Scientist: The starting design is a 69-residue minibinder against a DUF4296 domain-containing protein from unclassified Pelagibacteraceae.

The target sequence is: MRKIFLLILVFFYNNLFAYNEDEIICVATYELAIDFFIQMKDEKTSQDIFLRKQELLNKYEEGHFPSEDIEFMRTEIHYAWSNNFDFLPPILENCIKNVK

The binder starts as: EELSVEEIIDELIRREAKRRAKRRGLSSEEALEDAIEYFRSFIQNPEGIKNIFDFLKKKFKEYRKKKKK

How does it sit?

Colleague: Its first helix lies against target Phe36, Phe37, Ile49 and Pro89, its second meets target Asp86 through Pro90, and its third runs from target Ile91 past Ile25 to acidic Glu68 and Asp69. All structures and outcomes here are computed predictions, not laboratory measurements. Each variant is compared with the reference, the best design so far.

Scientist: Binder Lys59, in the third helix, rests against target Glu76. What does Lys59Tyr do?

Colleague: It is predicted to be damaging. No reliable pose emerges, so the contacts cannot say why, though a flexible, positive side chain may suit that acidic neighbor better.

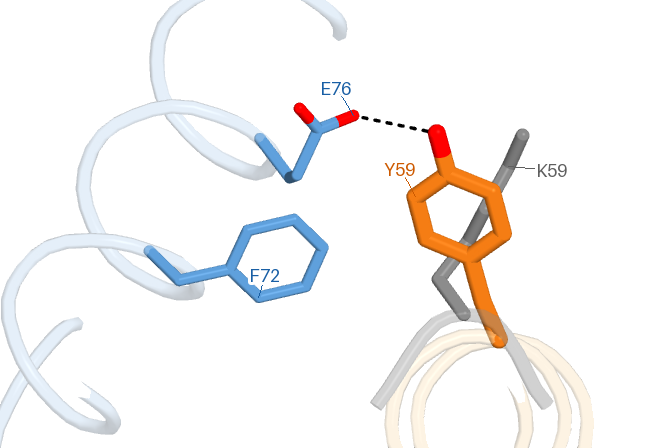
Lys59Tyr near target Phe72 and Glu76, with the old side chain gray, the new one orange and target residues blue. Here and below, any dashes link polar atoms that lie close in one sampled model; the text goes by what most predictions agree on, which may be fewer bonds.

Scientist: Nearby Tyr63 hydrogen-bonds to target Asp69 and lies against Phe72. What about Tyr63Phe?

Colleague: That is predicted to be tolerated, with no gain, so the reference stays. The ring touches target Glu68, Asp69 and Phe72, suggesting that the hydroxyl is dispensable.

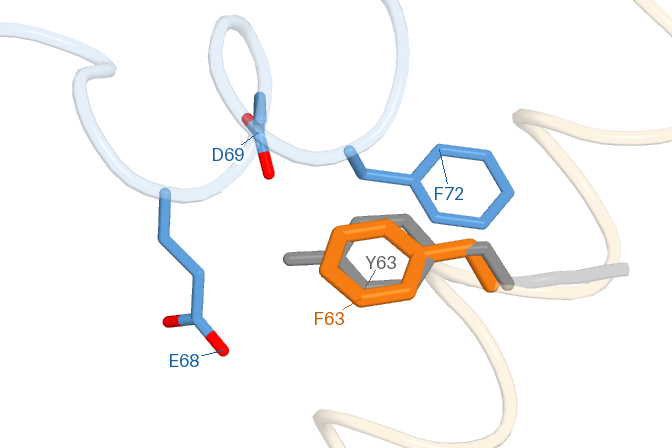
Tyr63Phe with target Glu68, Asp69 and Phe72.

Scientist: In the first helix, Arg15 contacts target Phe36 and Met40. How does Arg15Lys fare?

Colleague: It is a better predicted binder and becomes the reference. Lysine keeps both contacts and adds target Phe37 and Asp42. Its slimmer chain probably fits the hydrophobic patch while bringing positive charge toward the aspartate.

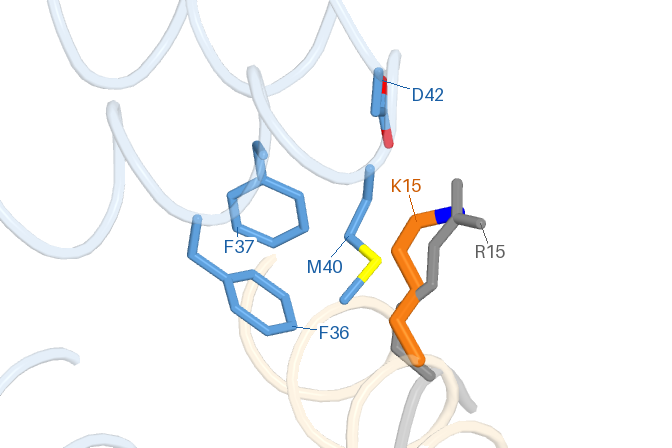
Arg15Lys with target Phe36, Phe37, Met40 and Asp42.

Scientist: Glu1, at the binder's tip, has no lasting contact with the target. And Glu1Ser?

Colleague: The substitution is predicted to be advantageous and is carried forward. Serine hydrogen-bonds to target Arg52, and the backbone of binder Glu2 bonds to target Asp48. Removing a negative charge may help the loop settle beside that aspartate.

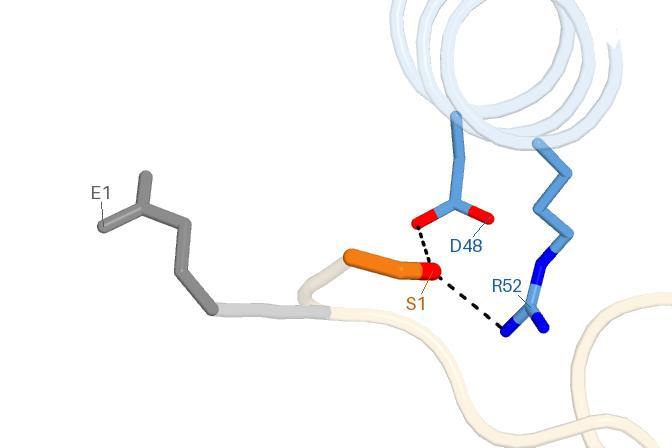
Glu1Ser near target Asp48 and Arg52, with the old binder superimposed on the new pose.

Scientist: Given that backbone bond from Glu2 to target Asp48, what happens with Glu2Gln?

Colleague: Predicted binding is essentially unchanged, as is the reference. The bond persists, presumably because it does not involve the side chain.

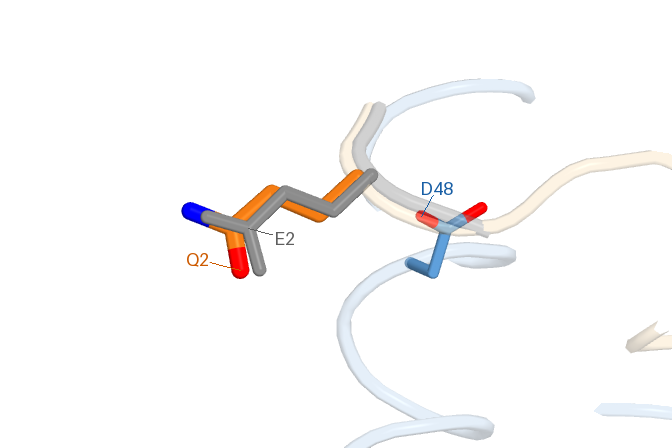
Glu2Gln beside target Asp48.

Scientist: Lys67, late in the third helix, forms salt bridges with target Glu68 and Asp69. What does Lys67Ile do?

Colleague: It is predicted to be tolerated, but is not adopted. Isoleucine makes no steady contact, and binder Tyr63 loses its hydrogen bond. These peripheral interactions may be worth little because water competes for them.

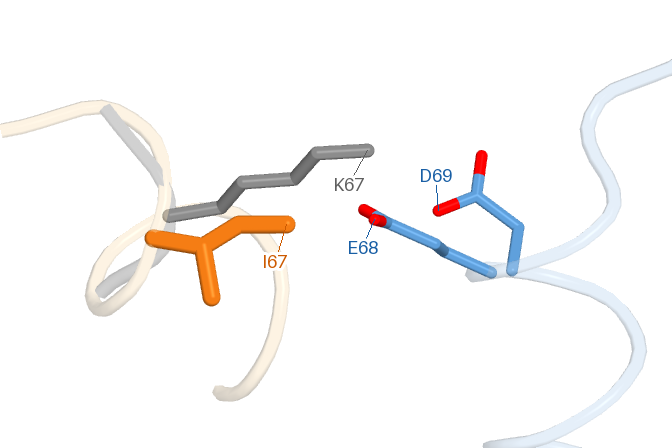
Lys67Ile near target Glu68 and Asp69.

Scientist: In the reference, first-helix Glu16 lies against target Phe36 and Phe85. How about Glu16Ala?

Colleague: This gives a better predicted binder, our new reference. Alanine only grazes target Phe36, which binder Arg19 now reaches. The likely benefit is removing a charge from an aromatic patch near acidic target Asp86, and alanine also favors helices.

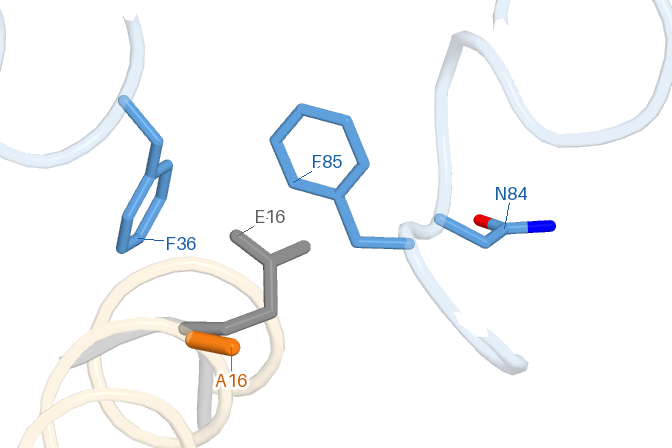
Glu16Ala with target Phe36, Asn84 and Phe85.

Scientist: Lys15 now touches target Phe36, Phe37 and Met40 and forms a salt bridge with Asp42. What comes of Lys15Phe?

Colleague: It is a poorer predicted binder, so lysine stays. Of those partners, phenylalanine retains only Phe36. A rigid, neutral ring apparently cannot replace a slender chain that both spans the patch and pairs with the acid.

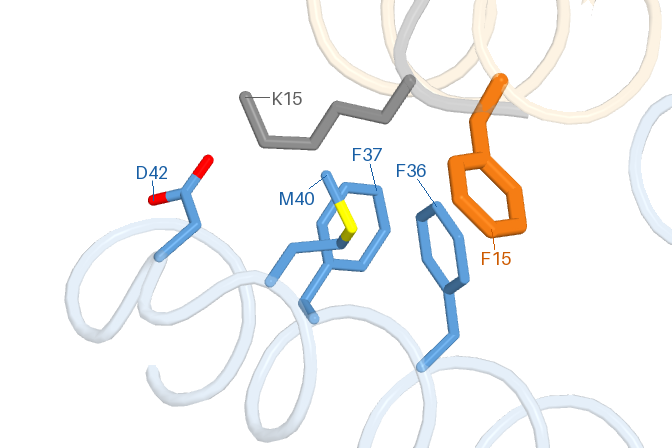
Lys15Phe with target Phe36, Phe37, Met40 and Asp42.

Scientist: Third-helix Arg64 only brushes target Tyr19 and Asp69 at this point. What about Arg64Glu?

Colleague: The charge reversal is predicted to be tolerated, leaving the reference in place. Glutamate sits near like-charged target Glu21, and binder Lys67 loses its bridge to target Glu68, but this edge seems forgiving.

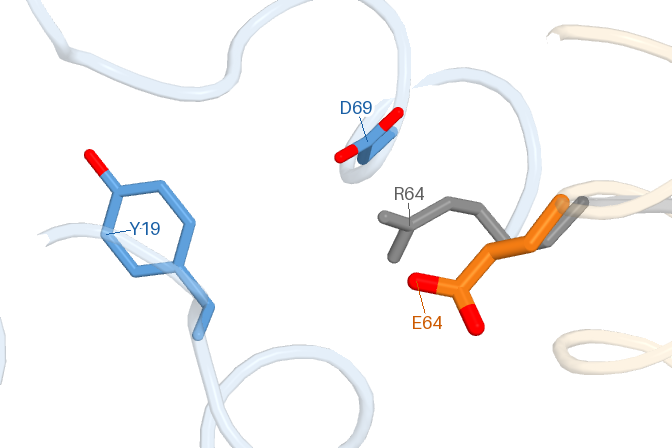
Arg64Glu near target Tyr19 and Asp69.

Scientist: Phe60, on the same helix, nestles among target Glu21, Ile24, Asp69, Phe72 and Met73. And Phe60Arg?

Colleague: It comes out level in predicted binding and is not kept. Arginine holds the hydrophobic contacts and forms salt bridges with target Glu21 and Asp69, while binder Tyr63 and Lys67 lose their bonds to that aspartate. The site apparently needs no aromatic ring.

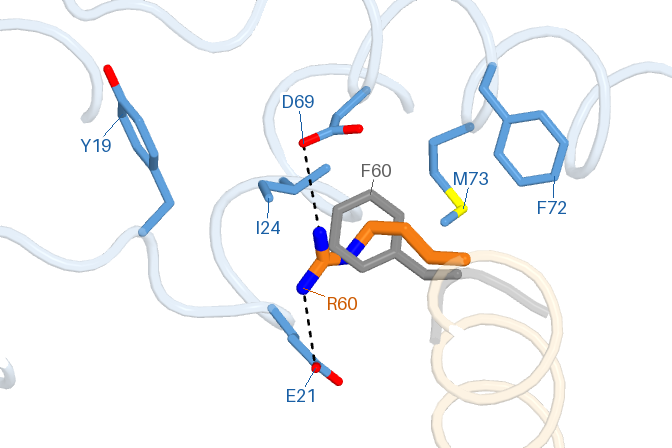
Phe60Arg among target Tyr19, Glu21, Ile24, Asp69, Phe72 and Met73.

Scientist: Ile13, in the first helix, leans on target Pro89. What does Ile13Thr do?

Colleague: It is predicted to be severely damaging, and isoleucine stays. Threonine scarcely reaches the proline, and binder Glu2, Arg19 and Tyr38 lose contacts with target Asp48, Phe36 and Asp86, respectively. Such scattered losses suggest that a smaller, polar residue unsettles how the binder is seated.

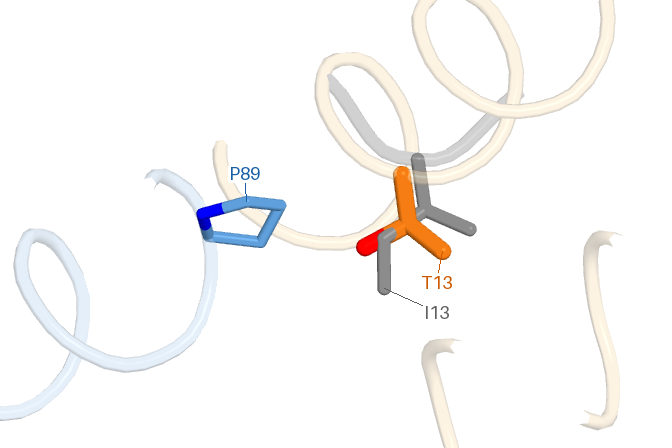
Ile13Thr beside target Pro89.

Scientist: Back at Phe60, between target Glu21, Ile24, Asp69, Phe72 and Met73, how does Phe60Val fare?

Colleague: Valine is predicted to be tolerated, without displacing the reference. It still touches target Glu21, Ile24 and Met73, while binder Lys59 picks up target Phe72 and binder Arg64 pairs with target Glu21. All three side chains offer some nonpolar surface, which may be enough here.

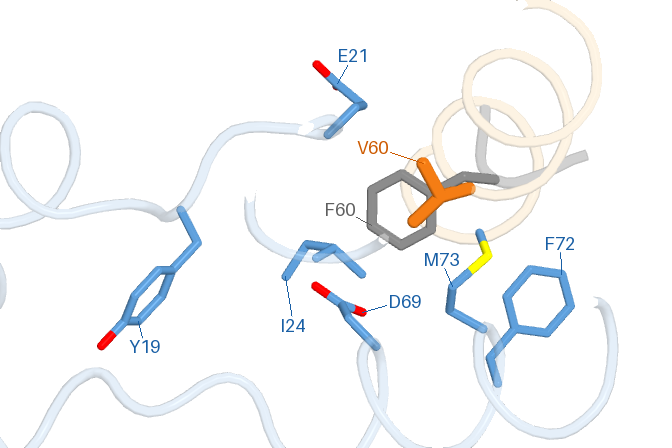
Phe60Val among target Tyr19, Glu21, Ile24, Asp69, Phe72 and Met73.

Scientist: The binder's Ile52, in the third helix, contacts target Trp81, Phe87 and Ile91. What about Ile52Ala?

Colleague: Predicted to be advantageous, it becomes the reference. Alanine keeps the two aromatic contacts. In the first helix, binder Leu12 and Ala16 gain target Phe85 and binder Ile9 regains target Pro89, although a few other contacts disappear. Less bulk may let the binder settle more comfortably, but the contacts alone do not establish that.

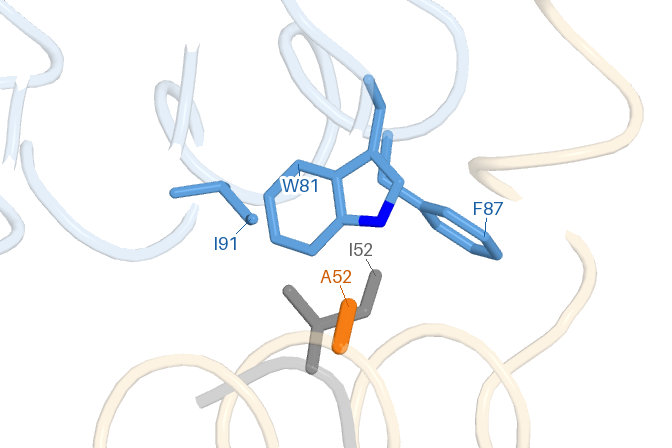
Ile52Ala with target Trp81, Phe87 and Ile91.

Scientist: Glu2 still bonds to target Asp48 through its backbone. What happens with Glu2Asn?

Colleague: The variant is neither a better nor a poorer predicted binder, so glutamate remains. As with glutamine, the bond survives, again pointing to the backbone as what matters.

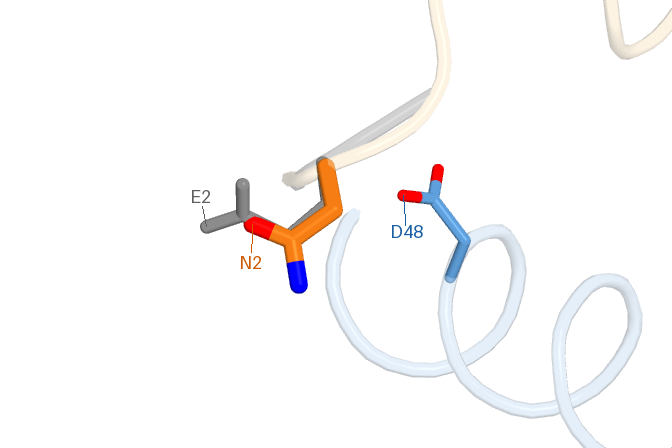
Glu2Asn beside target Asp48.

Scientist: Phe55, in the third helix, rests on target Trp81. And Phe55Gln?

Colleague: It is predicted to be tolerated, and the reference stands. Glutamine has no lasting target contact, so that aromatic pairing probably contributes little.

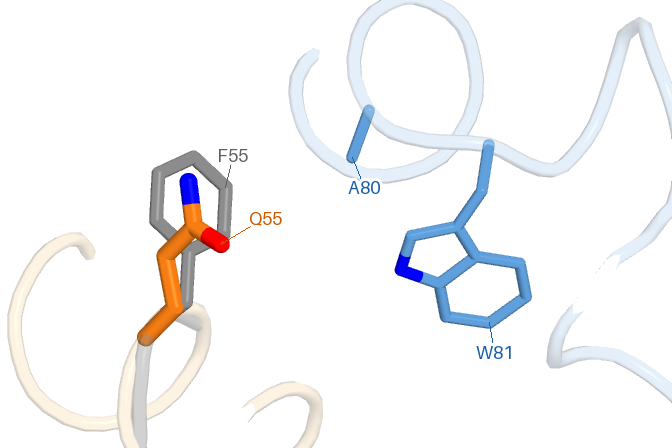
Phe55Gln near target Ala80 and Trp81.

Scientist: Leu3, in the opening loop, touches target Lys44, Thr45 and Asp48, with backbone hydrogen bonds to target Asp48 and Arg52. What does Leu3Met do?

Colleague: Predicted binding holds steady, and leucine is retained. Methionine preserves all those interactions, plausibly because it is similarly sized and hydrophobic.

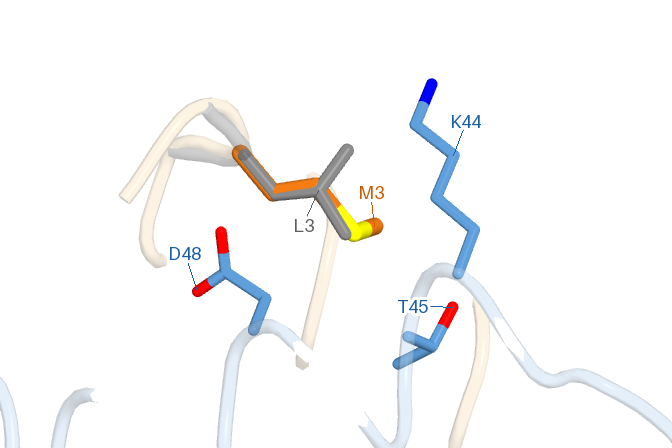
Leu3Met with target Lys44, Thr45 and Asp48.

Scientist: Which design is best overall?

Colleague: The one combining Glu1Ser, Arg15Lys, Glu16Ala and Ile52Ala. It is a far better predicted binder than the start, with a confidently modelled interface.

Its sequence is: SELSVEEIIDELIRKAAKRRAKRRGLSSEEALEDAIEYFRSFIQNPEGIKNAFDFLKKKFKEYRKKKKK

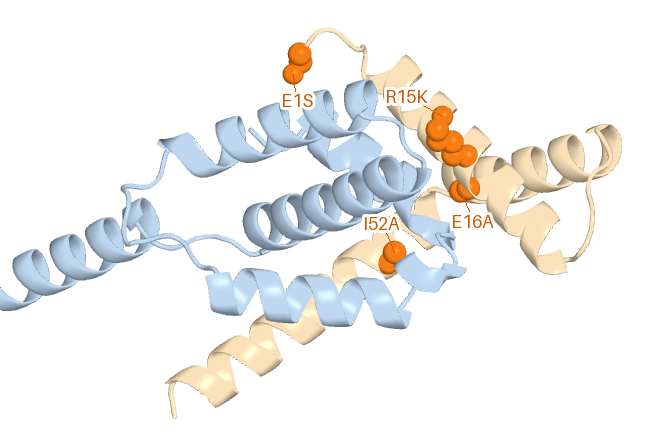
The final complex, with the target pale blue, the binder pale orange and the side chains that differ from the start as orange spheres.

Scientist: What does this target want from a binder?

Colleague: The predictions favor a hydrophobic first-helix face, especially binder Ile13 against target Pro89, with lysine at position 15 reaching across target Phe36, Phe37 and Met40 to Asp42. They favor alanine at binder positions 16 and 52, beside target aromatic rings, and serine at position 1, although its hydrogen bond does not persist in the final model. Binder Val5, Ile8, Ile9, Leu12, Phe53 and Leu56 also supply hydrophobic contacts, but their importance is untested.

Binder positions 2 and 3 provide backbone hydrogen bonds and accept similar side chains, while positions 55, 60, 63, 64 and 67 allow some variety. The predictions argue against replacing binder Lys15 or Lys59 with an aromatic ring, against glutamate at position 16 and, most strongly, against a small polar residue like threonine at position 13.